# Side-chain edits at the interface of a minibinder with acyl-homoserine-lactone synthase

The surface that the binder covered on the acyl-homoserine-lactone synthase of *Magnetospirillum* was assembled from helices, strands and loops. It included a hydrophobic patch formed by a tryptophan and a leucine, along with a histidine and several lysines and arginines. The binder was a helical protein of 74 residues.

Target sequence: MIDCFTYETAHLFGDALASQFRLRHKVFVEKQQWGVPNWRGMEYDQYDTPAAVYCVWRDDDAVVRGVARLAPTTIPYMIKDLWPELVTNGELPACPDIWESTRLGIDHDLPKPLRRRILSELILAYMEASLRHQVKGLIGIGYEWCWEHSFNRQGWPVRRLGPNKEIDGLSSYVGLLPVSHAHLHSLRAATGIHSPVLRTAEDILYQGVAAE

Starting binder sequence: MKMTPEQKKAYLFYLMARLQEAIENGGAGSPEAKKLKRQIYKLFEELMMDLDDDDEVDDLRDLVWDFMRDFFRR

Modelled complex:
Amino acid sequence: MIDCFTYETAHLFGDALASQFRLRHKVFVEKQQWGVPNWRGMEYDQYDTPAAVYCVWRDDDAVVRGVARLAPTTIPYMIKDLWPELVTNGELPACPDIWESTRLGIDHDLPKPLRRRILSELILAYMEASLRHQVKGLIGIGYEWCWEHSFNRQGWPVRRLGPNKEIDGLSSYVGLLPVSHAHLHSLRAATGIHSPVLRTAEDILYQGVAAE
Amino acid sequence: MKMTPEQKKAYLFYLMARLQEAIENGGAGSPEAKKLKRQIYKLFEELMMDLDDDDEVDDLRDLVWDFMRDFFRR
Repeated sequence: MIDCFTYETAHLFGDALASQFRLRHKVFVEKQQWGVPNWRGMEYDQYDTPAAVYCVWRDDDAVVRGVARLAPTTIPYMIKDLWPELVTNGELPACPDIWESTRLGIDHDLPKPLRRRILSELILAYMEASLRHQVKGLIGIGYEWCWEHSFNRQGWPVRRLGPNKEIDGLSSYVGLLPVSHAHLHSLRAATGIHSPVLRTAEDILYQGVAAE
Repeated sequence: MKMTPEQKKAYLFYLMARLQEAIENGGAGSPEAKKLKRQIYKLFEELMMDLDDDDEVDDLRDLVWDFMRDFFRR
């Protein structure tokens, strides 16, 4: 199950907002050695705004162990600000139906089968959240091998938008993931997860009312 | 000229041992340590694109990330 929230709805998910900042520090600063801003064991940046949508996987202790961040391209976003030169195959988007995906991360201390399950759920959550927001494409920057293993081989083909660039010692490129019900069906078939994974504030509130 | 995935893994282990020695002798910031780190990452990326098995992919990523984290912690 993937909990989906913004700053406006985070209060319905306990400590999940802070917990995802701690996971990002563990994954991106400590493990992957990224040179990114952090403070007291929390990784955050200027793109953590009220418009950001967080998708998180929480363990039985409500600790975030998997995270992904989505945000509209109609506001400042990472690729346009930091790597505009890496989009040579078309224009940098600034439209309601293209969002940016960032900060896909999973706790490396979890057993491999659970990490793979969480990745599959997060990938499905990308698609489900995008469809709910009328998004038709997700733009992102990532390692070439991440695009290959986490998306292409899962039946969600990425379109390369430009050349590779070495970032923090590893080769990255900007890709575009198509969003559609057809691609959702392909992801469900490839992952074997046929039920919705996304849980929003609305889902929590209506489940409480309906159960009564 | 072209190494197999198995030969690349063996060479990766060799480079990791060389990096550990370079760090012990001259520190993580030494020119030799930095050169070896770049070589390890390049070979790691090649292997990640060559591998088809999810367990091997996860094992290689864990190995390289854990190795680098152990030498560059504060």

In the starting model, the binder's second helix laid Tyr41, Phe44, Glu45, Met48 and Met49 across the region around target Trp145 and Leu170. The following loop met target Arg153. The third helix placed Val57 against target His149 and Trp65 against the hydrophobic patch, and turned several aspartates toward target Lys112, Arg115 and Arg116.

All structures and binding outcomes described here were computed predictions rather than measurements. In each round, a script edited the parent sequence, meaning the best design up to that point.

## Round 1: Asp54 to Gly

Predicted affinity after editing Asp54 to Gly stood below that of the parent sequence. Near the start of the third helix, Asp54 had rested against target Arg116 and formed a backbone hydrogen bond with it. Glycine only grazed that arginine, and binder Asp55 lost its salt bridge to target Lys112. Removing the side chain probably cost packing and may have loosened the helix.

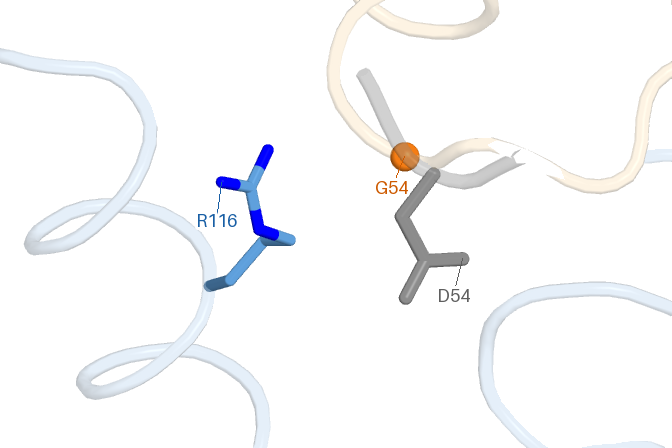
Asp54 to Gly beside target Arg116, with the old side chain in gray, the new residue in orange and the target in blue. Here and below, any dashes link polar atoms that lie close in one sampled model; the text goes by what most predictions agree on, which may be fewer bonds.

## Round 2: Val57 to Asn

Comparing Val57 to Asn with the parent sequence gave a large advantage in predicted binding to the parent. Valine had lain against target His149. The variant yielded no reliable bound structure, so its contacts could not be read, although a polar amide is plausibly a poor replacement for a small nonpolar group at a packed site.

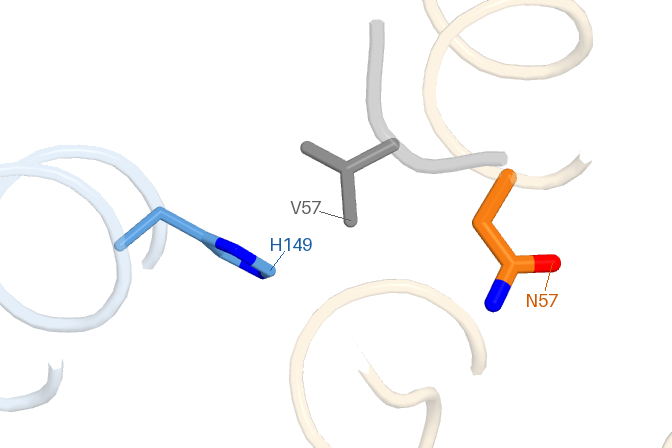
Val57 to Asn, shown with target His149.

## Round 3: Asp58 to Asn

With Asp58 changed to Asn, the binder was impaired in predicted binding relative to the parent sequence. This third-helix aspartate had leaned on target Lys112 and paired with target Arg116. Asparagine made only marginal contact with target Arg115 and Arg116, while binder Asp55 traded its salt bridge with target Lys112 for simple packing. The edit apparently surrendered ionic contacts and supplied little in return.

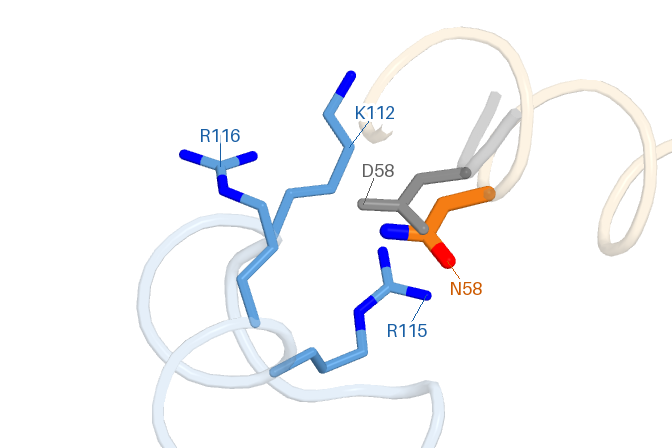
Asp58 to Asn among target Lys112, Arg115 and Arg116.

## Round 4: Glu45 to Arg and Asp54 to Glu

Introduced together, Glu45 to Arg and Asp54 to Glu were a large setback for predicted binding. Glu45 had contacted target Leu170 and Ser171 and hydrogen-bonded to the serine's backbone. Arginine, whose side chain cannot accept hydrogen bonds as a carboxylate does, kept only the packing against that serine. Glu54 scarcely reached target Arg116, and the round could not separate the two effects.

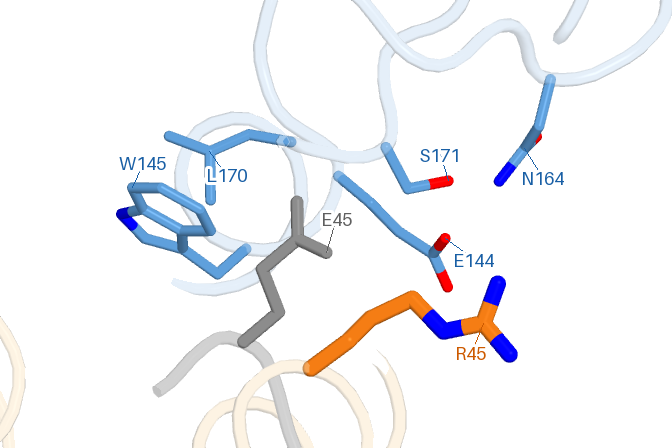
Glu45 to Arg near target Trp145, Leu170 and Ser171.

## Round 5: Asp54 to Glu and Arg61 to Glu

The predicted affinity conferred by Asp54 to Glu with Arg61 to Glu exceeded that of the parent sequence, and both edits were carried forward. In the third helix, Arg61 had touched target Trp145 but also held a positive charge close to target Arg115. Glutamate removed that likely repulsion while hardly touching the tryptophan, against which binder Glu45 now settled.

Glu54 still rested on target Arg116, though without the backbone hydrogen bond, and binder Asp55 lost its salt bridge to target Lys112. Relief of repulsion was therefore a plausible source of the gain, but neither edit was tested alone.

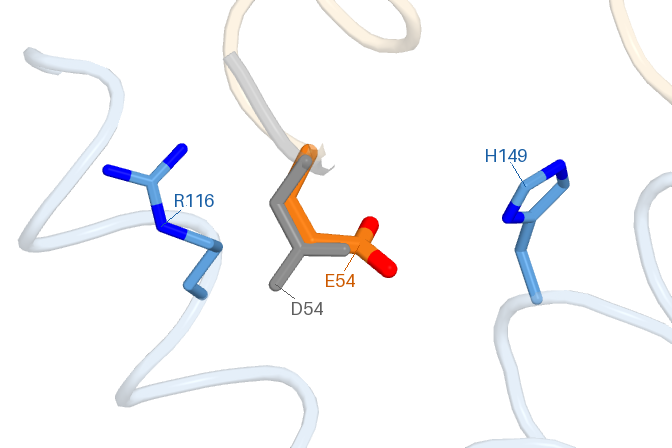
Asp54 to Glu, shown with target Arg116 and His149.

## Round 6: Trp65 to Lys and Arg74 to Thr

After Trp65 to Lys and Arg74 to Thr, computed affinity stood far below that of the new parent sequence. The indole of Trp65 had spanned target Lys31, Gln32, Tyr143, Trp145 and Leu170, whereas lysine merely brushed Gln32 and Tyr143. At the binder's C-terminus, Thr74 lacked the backbone hydrogen bond that Arg74 had made to target Gln33. The broad aromatic contact seemed the likelier of the two losses to matter.

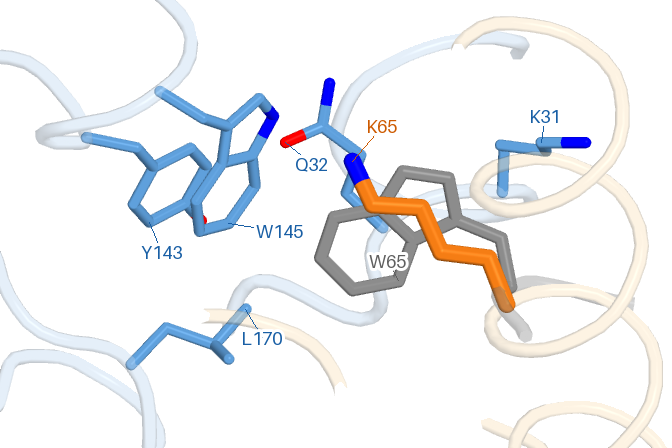
Trp65 to Lys amid target Lys31, Gln32, Tyr143, Trp145 and Leu170.

## Round 7: Met49 to Phe and Glu54 to Phe

Against Met49 to Phe combined with Glu54 to Phe, the parent sequence held a large advantage in modelled binding. Phe49 kept methionine's contacts with target Glu144 and Glu148, but lost the packing on target Trp145 and a backbone hydrogen bond to target Arg153. Phe54 lay against target Arg116 and Leu119, and binder Asp58 switched its salt bridge from target Arg116 to Arg115. A rigid ring may have fitted poorly where flexible methionine had sat, though either edit could have been responsible.

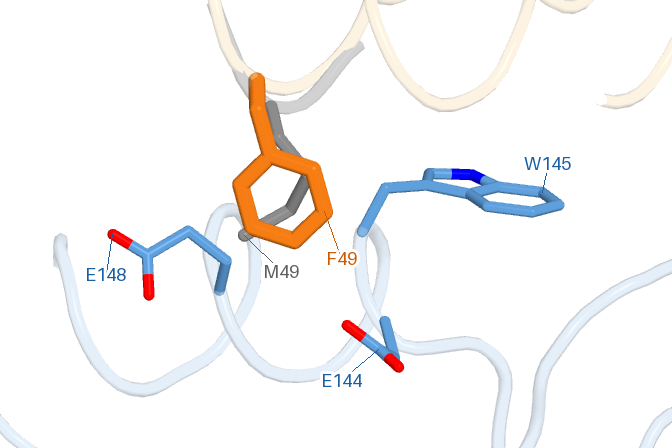
Met49 to Phe beside target Glu144, Trp145 and Glu148.

## Round 8: Glu61 to Asp

Carrying Glu61 to Asp, the binder was predicted to bind less well than the parent sequence. Where glutamate had only skimmed target Trp145, aspartate formed a salt bridge with target Lys31. However, binder Asp66 lost its own bridge to that lysine, and binder Trp65 lost contact with target Tyr143. The new ion pair thus seemed to replace an existing one at some cost in packing.

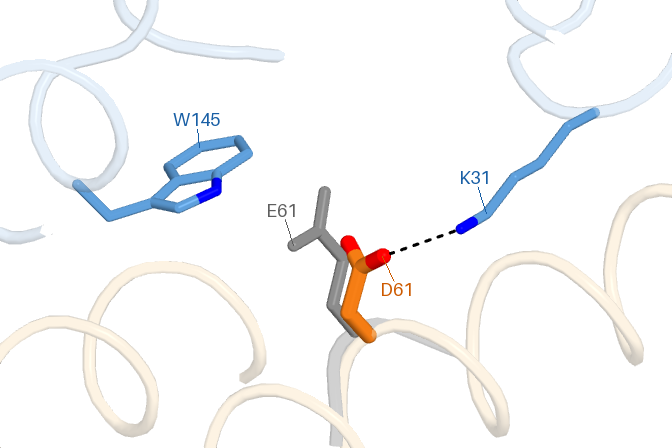
Glu61 to Asp, shown with target Lys31 and Trp145.

## Round 9: Trp65 to Phe

Introduced into this binder, Trp65 to Phe was about neutral for predicted binding, and tryptophan was retained. Phenylalanine preserved the contacts with target Lys31, Gln32, Trp145 and Leu170, giving up only Tyr143. A smaller aromatic ring apparently covered enough of the patch, which also suggested that the tyrosine contact alone did not explain round 8.

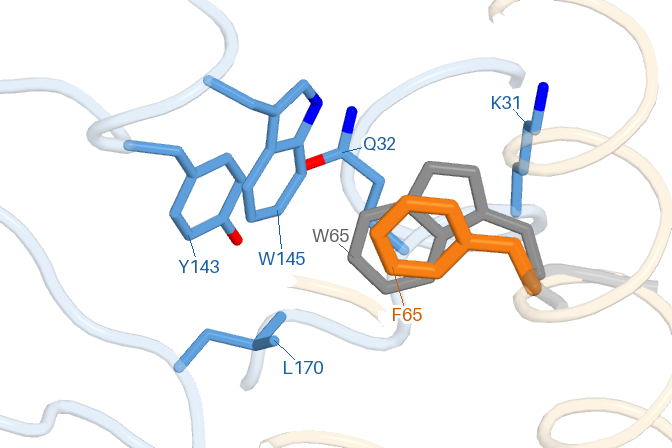
Trp65 to Phe amid target Lys31, Gln32, Tyr143, Trp145 and Leu170.

## Round 10: Trp65 to Leu and Asp66 to Tyr

The expected affinity with Trp65 to Leu and Asp66 to Tyr trailed that of the parent sequence. Leucine made only glancing contact with target Lys31, Trp145 and Leu170. Tyr66 gave up the aspartate's salt bridge to target Lys31 and found no stable partner.

Elsewhere, binder Lys37 paired with target Asp168, and binder Glu61 and Arg69 gained hydrogen bonds to target Trp145 and the backbone of target Gln32, respectively. These polar additions apparently did not make up for the losses.

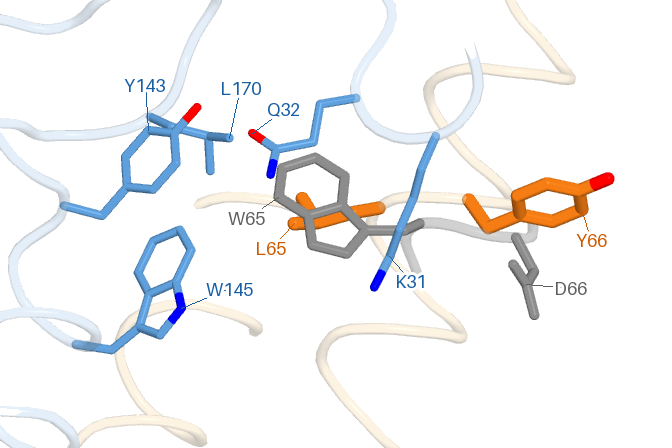
Trp65 to Leu and Asp66 to Tyr near target Lys31, Trp145 and Leu170.

## Round 11: Asp52 to Gln

Predicted affinity after Asp52 to Gln stood roughly level with that of the parent sequence, which was kept. The loop aspartate had formed a salt bridge with target Arg153, a residue that glutamine barely reached. The bridge seemed to contribute little, as is common when water competes for both charges.

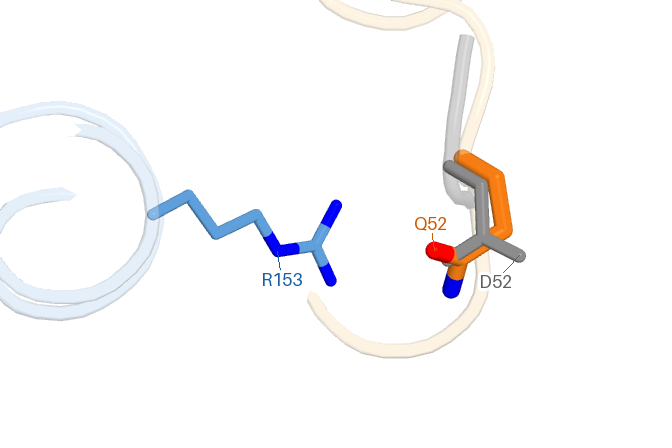
Asp52 to Gln beside target Arg153.

## Round 12: Lys42 to Asn and Trp65 to Gln

Setting Lys42 to Asn and Trp65 to Gln against the parent sequence, the binding prediction strongly favored the parent. Position 42, in the second helix, had no persistent target contact before or after. Gln65 retained only target Lys31 from among tryptophan's partners, and binder Arg69 now brought a like charge near that lysine. Uncovering the hydrophobic patch was the likelier cause, although asparagine could also have weakened the second helix.

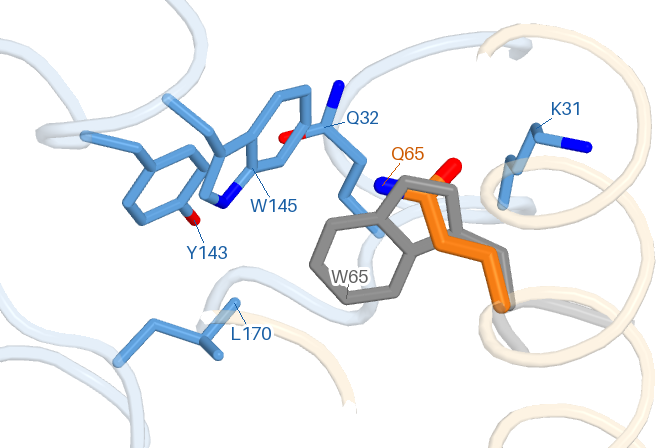
Trp65 to Gln amid target Lys31, Gln32, Tyr143, Trp145 and Leu170.

## Round 13: Leu51 to His and Asp52 to Trp

Bearing Leu51 to His and Asp52 to Trp, the binder was impaired in computed binding relative to the parent sequence. These loop positions had held target Arg153 through a backbone hydrogen bond and a salt bridge, respectively, and both replacements only grazed it. Because the bridge had appeared dispensable in round 11, the lost backbone bond or the bulk of tryptophan offered a better explanation.

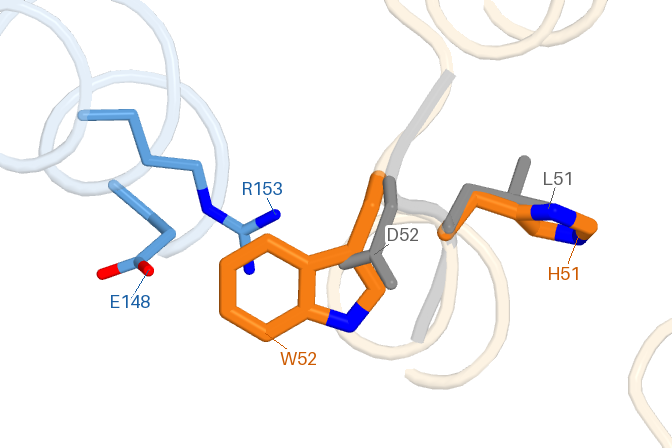
Leu51 to His and Asp52 to Trp near target Glu148 and Arg153.

## Round 14: Glu6 to Ala

Glu6 to Ala was an essentially neutral change for predicted binding and was not adopted. Neither residue made lasting contact with the target from this site in the first helix, consistent with a position outside the interface.

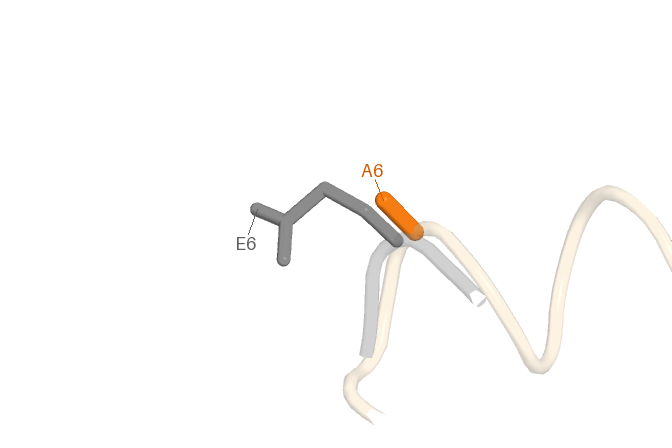
Glu6 to Ala, with no target residue near enough to be drawn.

## Round 15: Phe44 to Trp

The modelled affinity conferred by Phe44 to Trp roughly equalled that of the parent sequence, so phenylalanine stayed. Both rings sat against target Trp145 and Leu170, and in the variant binder Glu54 also reached target His149. The site evidently had room for a larger aromatic group without rewarding it.

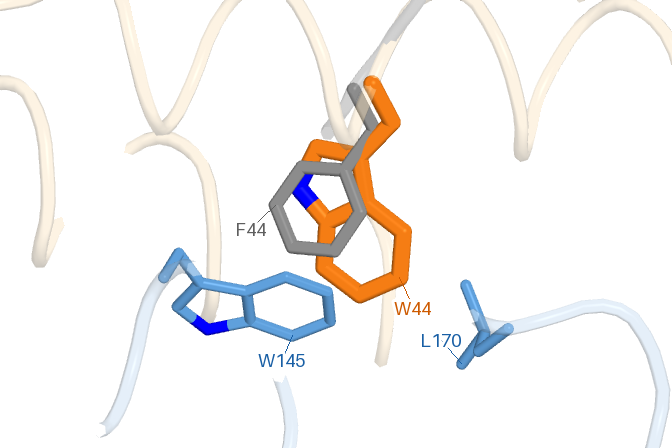
Phe44 to Trp against target Trp145 and Leu170.

## Round 16: Val57 to Phe and Arg69 to Leu

Following Val57 to Phe and Arg69 to Leu, predicted affinity stood far below that of the parent sequence. Phe57 touched target Trp145 as well as His149, and Leu69, late in the third helix, touched target Lys31 as well as Gln33. Binder Glu54 and Asp55 gained salt bridges to target Arg116 and Lys112, respectively, while binder Trp65 lost target Tyr143. These changes, mostly gains, did not explain the result. Crowding at position 57 remained one possibility.

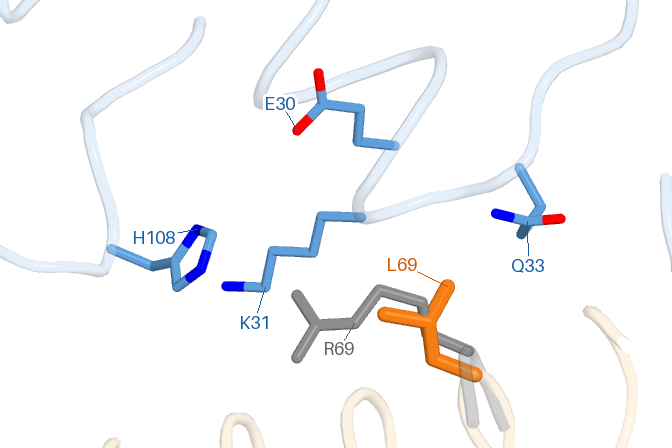
Arg69 to Leu near target Glu30, Lys31, Gln33 and His108.

## Round 17: Asp58 to Leu

Comparing Asp58 to Leu with the parent sequence gave the advantage in predicted binding to the variant, and the edit was carried forward. Leucine relinquished the salt bridge to target Arg116, kept the contact with target Lys112 and added packing against target Arg115.

Lysine and arginine carry their charges on long hydrocarbon stems, which can support a nonpolar neighbor, and leucine also favors helices more than aspartate or asparagine does. Either property could explain why it compensated for the lost bridge when asparagine, on an earlier parent sequence, had not.

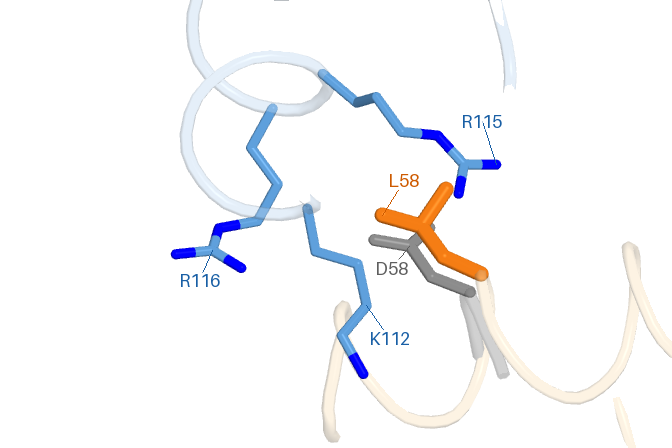
Asp58 to Leu among target Lys112, Arg115 and Arg116.

## Round 18: Arg69 to Ala

Carrying Arg69 to Ala, the binder was essentially unchanged in predicted binding from the new parent sequence, and the edit was not kept. Alanine rested against target Gln33 as arginine had, suggesting that neither length nor positive charge was needed there.

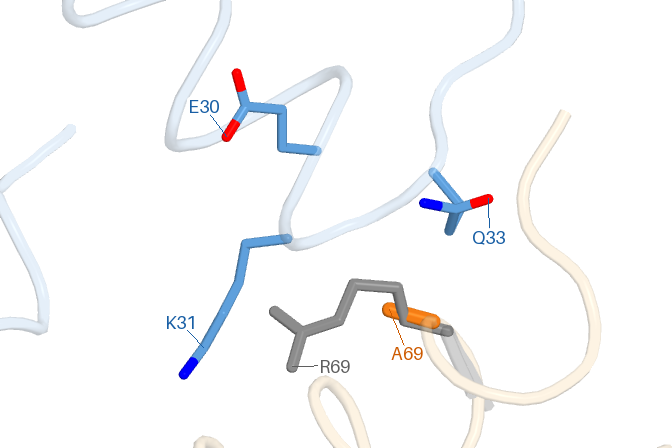
Arg69 to Ala near target Glu30, Lys31 and Gln33.

## The final design: Asp54 to Glu, Asp58 to Leu and Arg61 to Glu

The best design combined the edits of rounds 5 and 17, all in the third helix. Its predicted binding was far better than that of the starting design, and its interface was modelled with confidence.

Final binder sequence: MKMTPEQKKAYLFYLMARLQEAIENGGAGSPEAKKLKRQIYKLFEELMMDLDDEDEVLDLEDLVWDFMRDFFRR

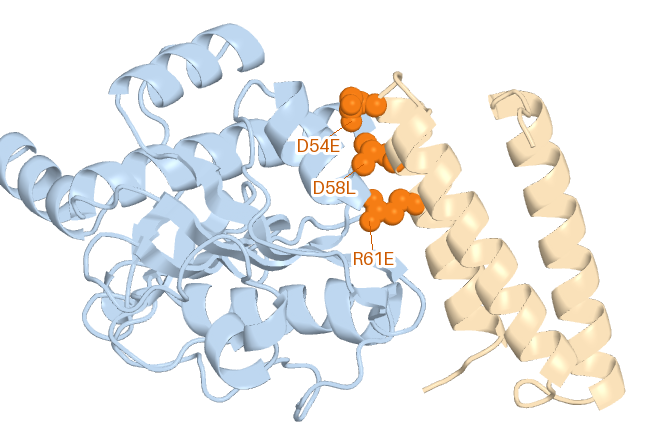
The final complex, with the target in pale blue, the binder in pale orange and the side chains of binder Glu54, Leu58 and Glu61 as orange spheres.

The predictions favored a binder that covered target Trp145 and Leu170 with aromatic rings at positions 44 and 65, where phenylalanine and tryptophan served about equally. Every variant with a nonaromatic residue at 65 fared worse, although each carried a second edit. Binder Tyr41 and Met48, which were never edited, completed this face with Met49 and Glu45, the latter hydrogen-bonded to the backbone of target Ser171. A small nonpolar residue at 57 appeared to suit target His149, and the loop's backbone hold on target Arg153 seemed more valuable than its salt bridge.

Along target Lys31, Lys112, Arg115 and Arg116, the predictions favored an acidic helix with leucine at 58 to lie against the basic side chains. Binder Asp55, Asp59, Asp62 and Asp66 supplied the salt bridges, while Glu54 hydrogen-bonded to target His149, and glutamate was preferred to aspartate at 61. The clearest choices to avoid were glycine at 54 and asparagine at 57 or 58. On the weaker evidence of paired edits, the predictions also discouraged arginine at 45 or 61 and bulky rings at 49, at 57 or in the loop.